Spo0A is the response regulator that controls entry into sporulation in spore-forming bacteria; the target here is its homolog from Heliorestis, and the chain shown may be only one domain of the protein.

Target sequence: MTSAERKENKQAILLAEDSSVQQLVIVRQLKKLGYTNLTTVSNGQEAMAMVKAYEYALILMDCEMPILDGFEATLLIRDYEFKLGRHTPIIAVSGHSFDNNAQRYLEKGMDDCLIKPIKIEELKILLEKYLS

The binder is an antibody Fv, a VH paired with a VL, and residues are numbered sequentially along each chain.

Starting design: VH: EVQLQESGPSLVKPSQTLSLTCSVTGDSITDSGWSWIRKFPGNKLEYMGYISYSGKTYYHPSLKSRISITRDTSKNQYYLQLNSVTTEDTATYYCARIGLFYWGQGTSVTVSS VL: DIVLTQSPATLSVTPGDSVSLSCRASQSVGILLHWYQQKSHESPRLLIKYADDLVSGIPSRFSGSGSGTDFTLSINSVETEDFGMYFCQQAKGKTLTFGGGTKLEIK

A model of the two together, with the target as the first chain:
């Protein structure tokens, strides 16, 4: 094992996704890409609670979730992190035409976007962009 | 600042449909999710459901057969419709932004003959 | 549904007393527990988010503690403006539930 492989395996990724089936799919894709330090939550309030407890290297944030959606969760996270001088990469995960894929996530403070169904090659490229 | 205001009838007869409007200012209703909550006499709060930023709805199972939440994005309003009301639906009704950090003032509704 | 049980139902106190209000969850909610105050003829007001995070603008005499299933809202030296209803609310999973409330009233 190389130090790069150990670093990839140790980088903490938070996945916020309300569908248990989608969680399993994305977790399997992440593990296939070598990411094993994974935390999953099912709503935006849970995502915010985890960010208060841990410093994640990256967040995959589903836009459509019950209780608190990904856009609202991002606003809370950005306000919290501003006080700490921190900016965790937050990647929108969208399956809805209403999300206006081009620019909506940037306006809400997210860093990039993946469109469902997530293709593993797109996920790989994006993770390599934000995790170095 | 986000502000929410409920409007609708204060009295509804049993078996009729309760219809309420929430007017939202300071935010676009397509930028968040929006909830309905009610408080019964005796101060019990019940989360009724919400409409998401994309227009999807979620309803509390006990209300699922009677409740409808809709919106009109051109008016920046969302709505509660509760069918077949009984005196047990007498409550103060609140609209609130999803996450429940922002609430309207509430509107009192009595269901009585 | 996660049931939240608040106790006591009513708490009669004199201004200046310090009090604690309890909220117990039927299963763990981690720190996903919020506290609201509601005075007569007003909407609920958020006091504490995430069990112990005091909301900006709320007086420091309010504090929250707990995690998992047992939570406490404390008011150090109750003031006359503090009388009213107090509710806890959980945000774990896919549905929201509220506690039955505690009425804080003047003795």
């Amino acid at each position: 094992m190389t130090s790069a492989e150990r670093k990839e395996n140790k980088q903490a990724i938070l996945l916020a996704e309300d569908s248990s089936v989608q969680q399993l799919v994305i977790v399997r894709q992440l593990k296939k890409l070598g990411y094993t330090n994974l935390t999953t939550v099912s709503n935006g309030q849970e995502a915010m609670a985890m960010v208060k407890a841990y410093e994640y290297a990256l967040i995959l944030m589903d836009c459509e979730m019950p209780i608190l959606d990904g856009f609202e969760a991002t606003l809370l996270i950005r306000d919290y992190e501003f006080k700490l001088g921190r900016h965790t990469p937050i990647i929108a995960v969208s399956g809805h035409s209403f999300d206006n894929n081009a620019q909506r996530y940037l306006e809400k403070g997210m860093d990039d976007c993946l469109i469902k169904p997530i293709k593993i090659e797109e996920l790989k490229i994006l993770l390599e962009k934000y995790l170095s | 600042e986000v502000q929410l205001q409920e409007s609708g009838p204060s009295l509804v007869k049993p078996s009729q449909t309760l219809s309420l409007t929430c007017s939202v200012t300071g935010d676009s209703i397509t930028d968040s999710g929006w909830s309905w909550i009610r408080k019964f006499p005796g101060n019990k709060l019940e989360y009724m459901g919400y409409i998401s930023y994309s227009g999807k709805t979620y309803y509390h199972p006990s209300l699922k057969s009677r409740i409808s939440i809709t919106r009109d994005t051109s008016k920046n309003q969302y709505y509660l419709q509760l069918n077949s009301v009984t005196t047990e639906d007498t409550a103060t009704y609140y609209c609130a932004r999803i996450g429940l950090f922002y609430w309207g003032q509430g509107t009192s509704v009595t269901v009585s003959s | 549904d996660i049931v939240l049980t608040q106790s006591p139902a009513t708490l009669s106190v004199t201004p200046g007393d310090s009090v604690s209000l309890s909220c117990r969850a039927s299963q763990s909610v981690g720190i996903l527990l919020h506290w609201y105050q509601q005075k007569s003829h007003e909407s609920p007001r958020l006091l504490i988010k995430y069990a112990d995070d005091l909301v900006s603008g709320i007086p420091s005499r309010f504090s929250g503690s707990g995690s998992g299933t047992d939570f406490t809202l404390s008011i150090n030296s109750v003031e006359t403006e503090d009388f009213g209803m107090y509710f806890c609310q959980q945000a774990k999973g896919k549905t929201l539930t509220f506690g039955g409330g505690t009425k804080l009233e003047i003795k």

The site on the target has two parts. One is a helix from G44 to A53, with N43 just before it. The other is the loop C63 to D69, which runs into a helix carrying F71, E72 and L76, with R104 and K108 nearby. In the starting design VH covers the loop and E72, while VL covers the helix. The site mixes charged residues (E46, K52, E64, E72, R104) with greasy ones (A49, I67, L68, L76). Both the structures and the effects described here are expected from a prediction model, not measured, and may not reflect real binding.

The first mutant takes VH F to L at position 101, in CDR-H3. In the starting design F101 rests against target L76. Regarding the target, the mutant is predicted to be a worse binder than the starting design, which stays the best design so far. L101 has no lasting contact with the target, although VH Y50 picks up an H-bond to the backbone of M65. The smaller side chain, without an aromatic ring, probably gives up some greasy contact at L76.

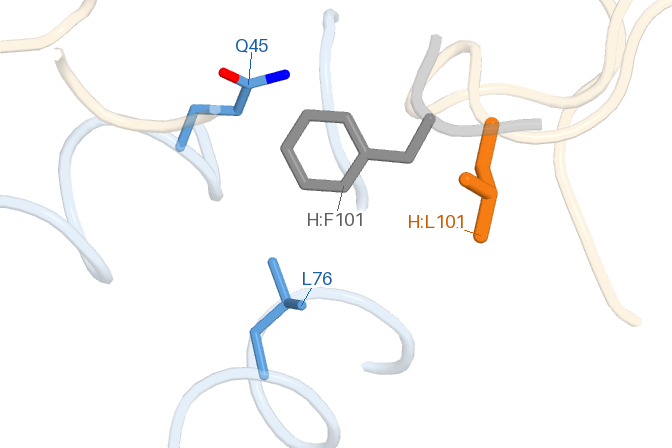
VH F101L near target Q45 and L76, with the old side chain in gray, the new one in orange and the target in blue. Each close-up shows one of several predicted models, with close polar atoms joined by dashes; a bond that most other predictions lack is treated as absent in the text.

The next edit is VL Y to L at position 50, in CDR-L2. Y50 H-bonds to target Q45 and lies against Q45, M48 and K52. Against the best design so far, the edit is predicted to leave a poorer binder, and it is dropped. L50 still packs, now on M48 and A49, but the H-bond to Q45 is gone. VL D52 gains a salt bridge with K52, while VH S32 loses its H-bond to E72. Leucine has no hydroxyl and no ring, so it likely suits this partly polar patch less well than tyrosine.

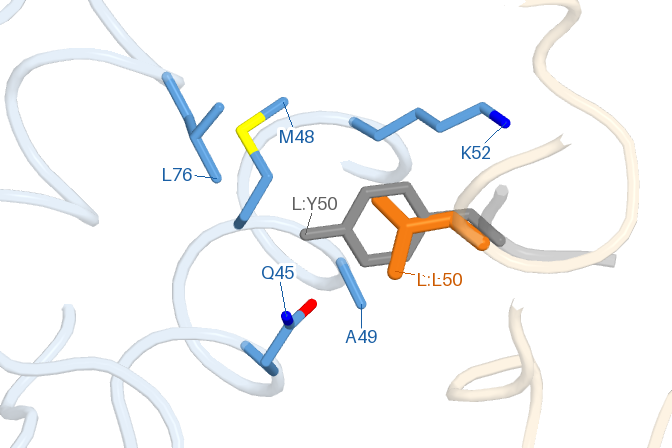
VL Y50L near target Q45, M48, A49, K52 and L76.

VH D to R at position 31 reverses a charge in CDR-H1. D31 forms a salt bridge with target R104. If this edit is made, predicted binding is likely to be comparable, so the best design so far is kept as it is. R31 finds a different partner, a salt bridge with target E107. One charge pair replaces another, which may be why the prediction hardly moves.

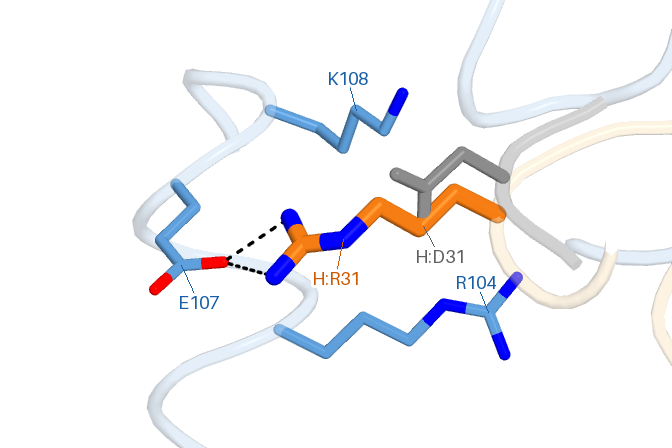
VH D31R near target R104, E107 and K108.

VH G to L at position 99 puts a side chain where CDR-H3 had none. G99 makes a backbone-to-backbone H-bond with I67 of the target loop. Set against the best design so far, the mutant is predicted to fall far behind, and the edit is not kept. The model can't place L99 reliably, so its contacts can't be read. A likely reason is that the added bulk is poorly tolerated here.

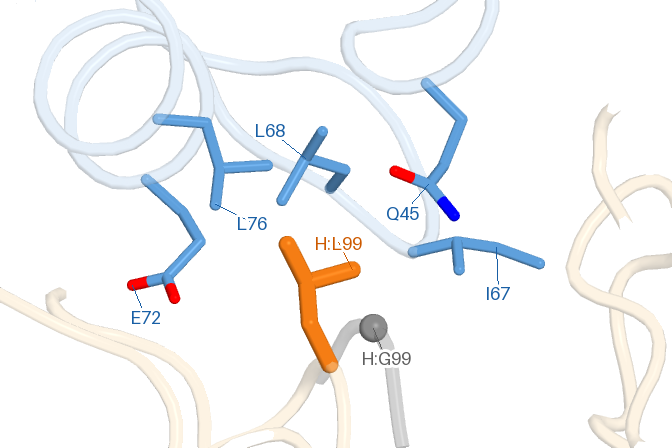
VH G99L near target Q45, I67, L68, E72 and L76.

The next mutant carries two VH edits: S to R at position 32 in CDR-H1, and F to V at position 101 in CDR-H3. S32 H-bonds to target E72, and F101 rests against L76. Regarding the target, the double mutant is predicted to be a better binder than the starting design. Both edits are carried forward. R32 lies along E72 and forms a salt bridge with it, though it also sits near the like-charged K108. V101 has no lasting contact with the target, and VH Y50 again H-bonds to the backbone of M65. The new charge pair with E72 may help, but the two edits are not tested apart, so the gain belongs to the pair.

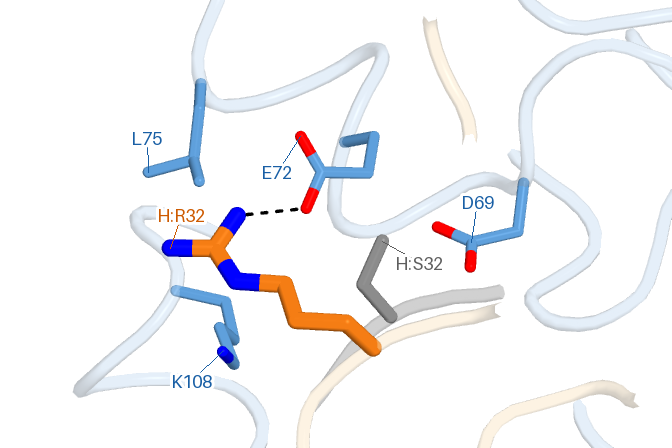
VH S32R, from the mutant that also carries F101V, near target D69, E72, L75 and K108.

VH I to G at position 98 strips a greasy side chain from CDR-H3. I98 packs on target I67 and L68. Against the best design so far, the edit is predicted to leave a better binder, and G98 is carried forward. G98 itself makes only slight contact with I67, L68 and E72. Around it, VH Y50 now packs on I67, G99 shows its backbone H-bond with I67, and VL Y50 H-bonds to the backbone of Q45. There are losses too, among them the salt bridge from VH D31 to R104. Perhaps the smaller residue leaves its neighbors more room to settle on the loop.

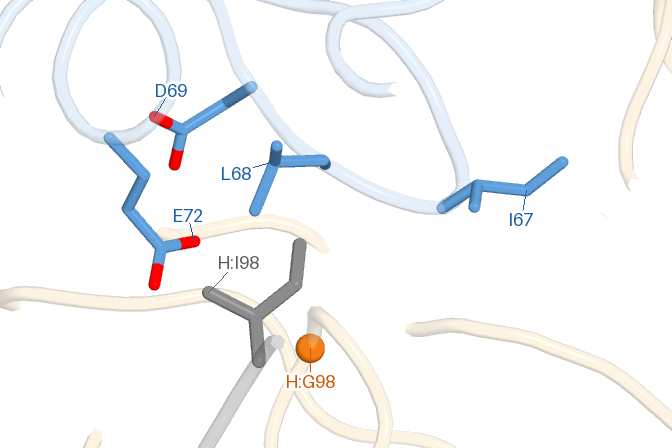
VH I98G near target I67, L68, D69 and E72.

VL A to T at position 91 is a modest increase in size in CDR-L3. The backbone of A91 H-bonds to target N43, and its side chain packs on I67. If this edit is made, predicted binding is likely to be much poorer, and A91 stays. T91 packs on Q45 instead, and both old contacts disappear. The backbone H-bond from VH G99 to I67 and the one from VL Y50 to the Q45 backbone go as well. The extra bulk probably disturbs a closely packed spot.

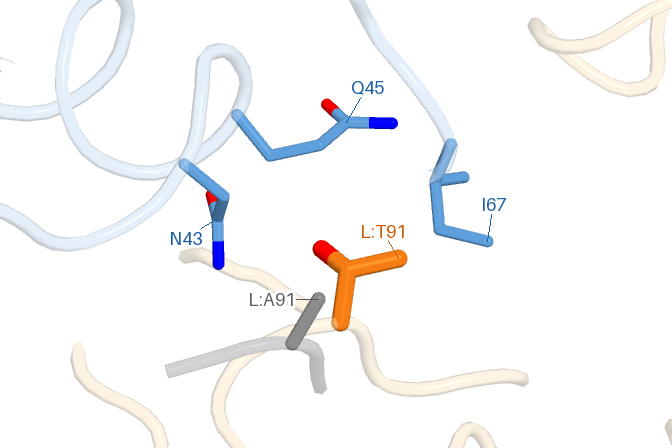
VL A91T near target N43, Q45 and I67.

VL G to Q at position 93 is also in CDR-L3. The backbone of G93 H-bonds to N43 and E46 of the target. Set against the best design so far, this mutant is predicted to do far worse, and G93 is retained. Q93 has no lasting target contact. VH R97 and VL K92 gain salt bridges, with E72 and E46, but VH G99 loses its H-bond with I67 and VH Y58 comes off P66. A long side chain seems a poor fit where glycine had offered only its backbone.

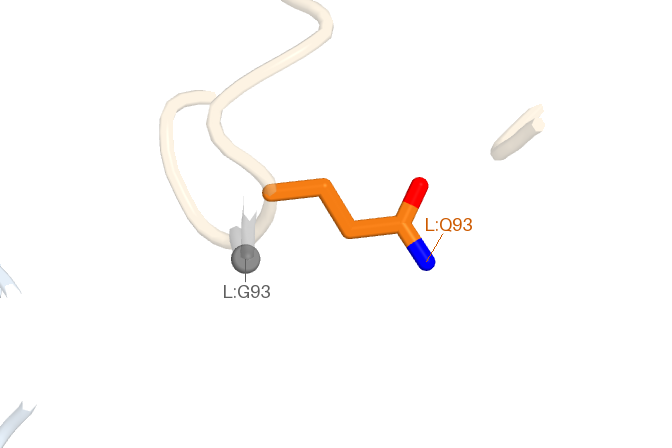
VL G93Q, with the old binder laid onto the new pose; no target residue is close enough to be drawn.

VH S to N at position 52 swaps one polar residue for a larger one in CDR-H2. S52 H-bonds to target E64 and packs against it. Regarding the target, the mutant is predicted to be a far worse binder than the best design so far, which is unchanged. N52 has no reliable predicted position, so the contacts don't explain the drop. Size is a possible cause, since both residues are polar.

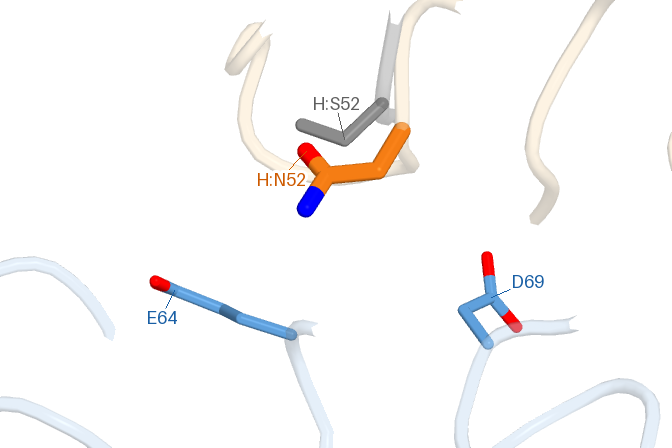
VH S52N near target E64 and D69.

VH S to L at position 54 is two residues along the same loop. S54 also H-bonds to target E64. Against the best design so far, the edit is predicted to leave a much poorer binder, so S54 remains. L54 packs on E64 and H96 but can't replace the H-bond. A greasy side chain is probably a bad match for a charged glutamate.

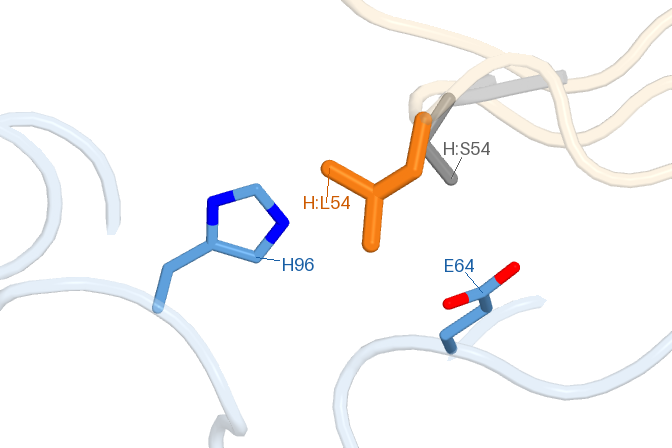
VH S54L near target E64 and H96.

VL K to Y at position 92 removes a positive charge from CDR-L3. K92 makes only light contact with target E46. If this edit is made, predicted binding is likely to be far poorer, and K92 is kept. Y92 isn't placed reliably by the model. Losing a positive charge close to E46 may be part of the reason, though such a light contact hardly accounts for so large a drop.

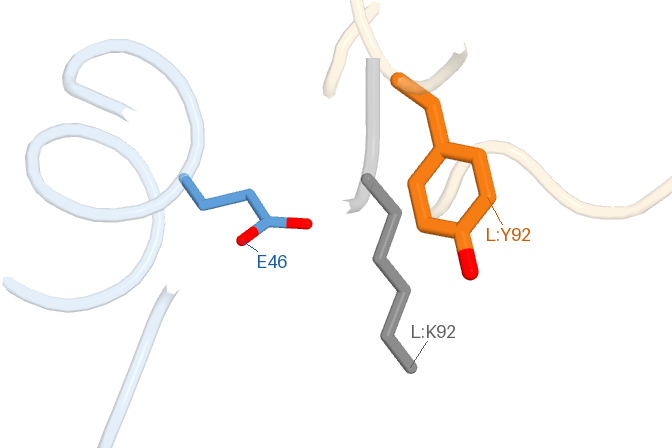
VL K92Y near target E46.

Another double mutant takes VH R back to S at position 32 and VL T to S at position 95, in CDR-L3. R32 lies along target E72, with the like-charged K108 close by, and T95 has no lasting target contact. Set against the best design so far, the pair is predicted to do worse, and neither edit is kept. S32 H-bonds to E72 again, VH R97 gains a salt bridge with E72, and S95 just grazes I67. Arginine's charge may suit E72 better than serine's hydroxyl, but the change at position 95 keeps this from being a clean test.

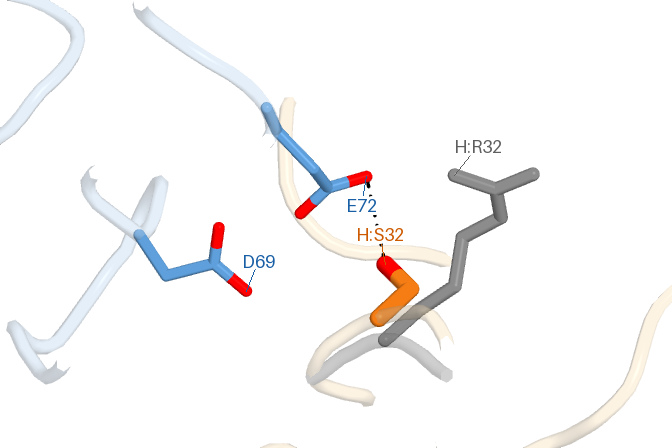
VH R32S, from the mutant that also carries VL T95S, near target D69 and E72.

VH S to T at position 54 comes together with VL A to T at position 91. S54 H-bonds to target E64; A91 H-bonds to N43 through its backbone and packs on I67. Regarding the target, this double mutant is predicted to be a far worse binder than the best design so far, and both edits are dropped. T54 keeps the H-bond to E64 and also packs on E64 and H96. T91 again moves to Q45, losing N43 and I67. A91T is predicted to be just as harmful by itself, so it may explain the result, and the effect of T54 alone stays unknown.

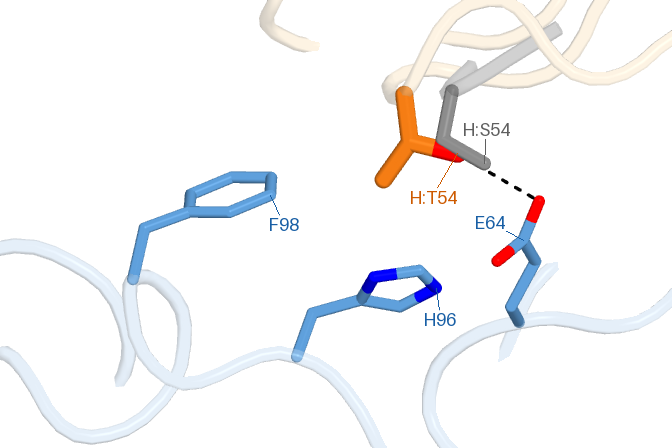
VH S54T, from the mutant that also carries VL A91T, near target E64, H96 and F98.

VL I to L at position 31 changes only the shape of a greasy side chain in CDR-L1. I31 packs on target A49 and K52. Against the best design so far, the edit is predicted to leave a better binder, and L31 is carried forward. L31 packs on K52 and A53. Nearby, the backbone of VL Y50 H-bonds to K52, and VL D52 forms a salt bridge with it. The two side chains are equal in size and greasiness, so the gain probably comes from shape and from these added contacts at K52.

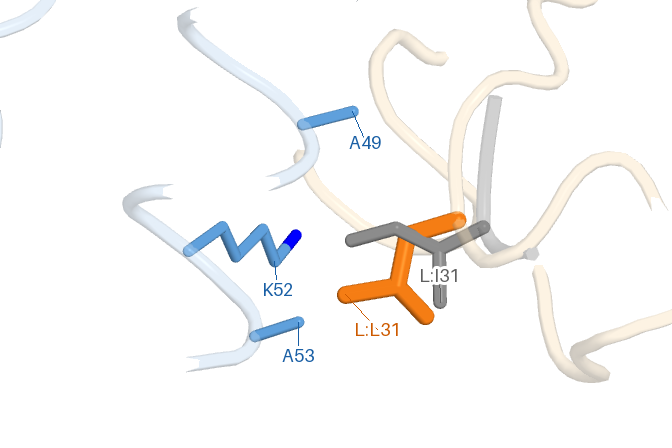
VL I31L near target A49, K52 and A53.

VH G to Q at position 99 returns to the CDR-H3 glycine, whose backbone H-bonds with target I67. If this edit is made, predicted binding is likely to be poorer, and G99 stays. Q99 packs on L76, but the backbone H-bond with I67 is lost, as is the salt bridge from VH R32 to E72. As with leucine here, a side chain of any size seems to cost more than it brings.

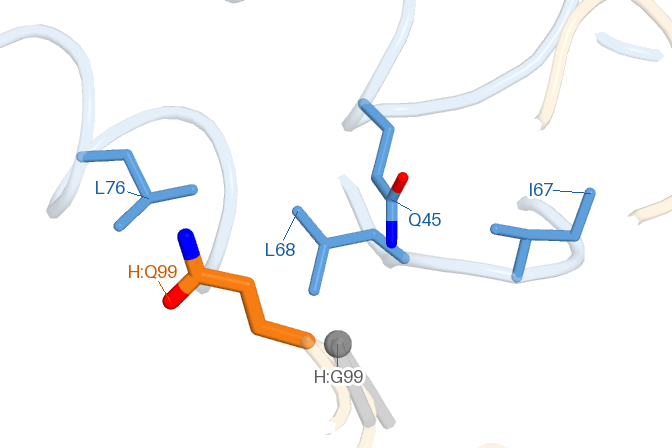
VH G99Q near target Q45, I67, L68 and L76.

The overall best is therefore the design with VH S32R, I98G and F101V and VL I31L, and it is predicted to be a far better binder than the starting design.

Final design: VH: EVQLQESGPSLVKPSQTLSLTCSVTGDSITDRGWSWIRKFPGNKLEYMGYISYSGKTYYHPSLKSRISITRDTSKNQYYLQLNSVTTEDTATYYCARGGLVYWGQGTSVTVSS VL: DIVLTQSPATLSVTPGDSVSLSCRASQSVGLLLHWYQQKSHESPRLLIKYADDLVSGIPSRFSGSGSGTDFTLSINSVETEDFGMYFCQQAKGKTLTFGGGTKLEIK

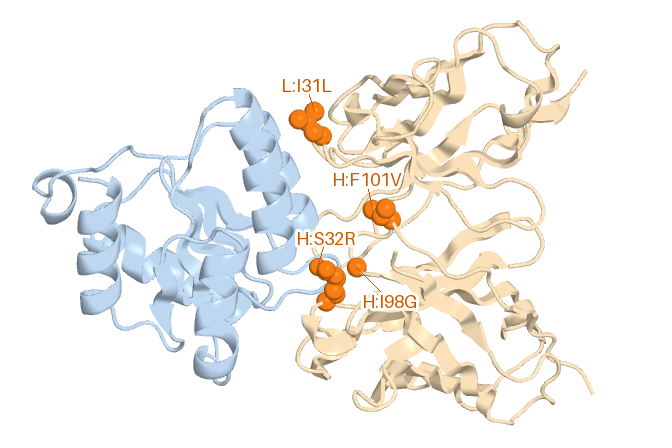
The whole final complex, with the target in pale blue, the binder in pale orange and the side chains that differ from the start as orange spheres.

For this target, the predictions favor a binder that holds the I67 loop with small residues and backbone contacts. In VH, position 99 should stay glycine, since both leucine and glutamine lose ground, and glycine also does better than isoleucine at 98. E64 wants small hydroxyl side chains: serine at VH 52 and 54, not asparagine at 52 or leucine at 54, with threonine at 54 unresolved. E72 appears to favor arginine at VH 32, though that residue was only ever changed alongside another. At VH 31 either charge seems acceptable. At VH 101, leucine is worse than phenylalanine, and valine is known only as part of a winning pair.

In VL, tyrosine at 50 and leucine at 31 suit the helix around Q45 and K52. CDR-L3 needs alanine at 91 and glycine at 93 to keep their backbone H-bonds to N43 and E46, and lysine at 92 near E46. The main things to avoid are added bulk at VH 99 and VL 91 and 93, and greasy side chains facing E64.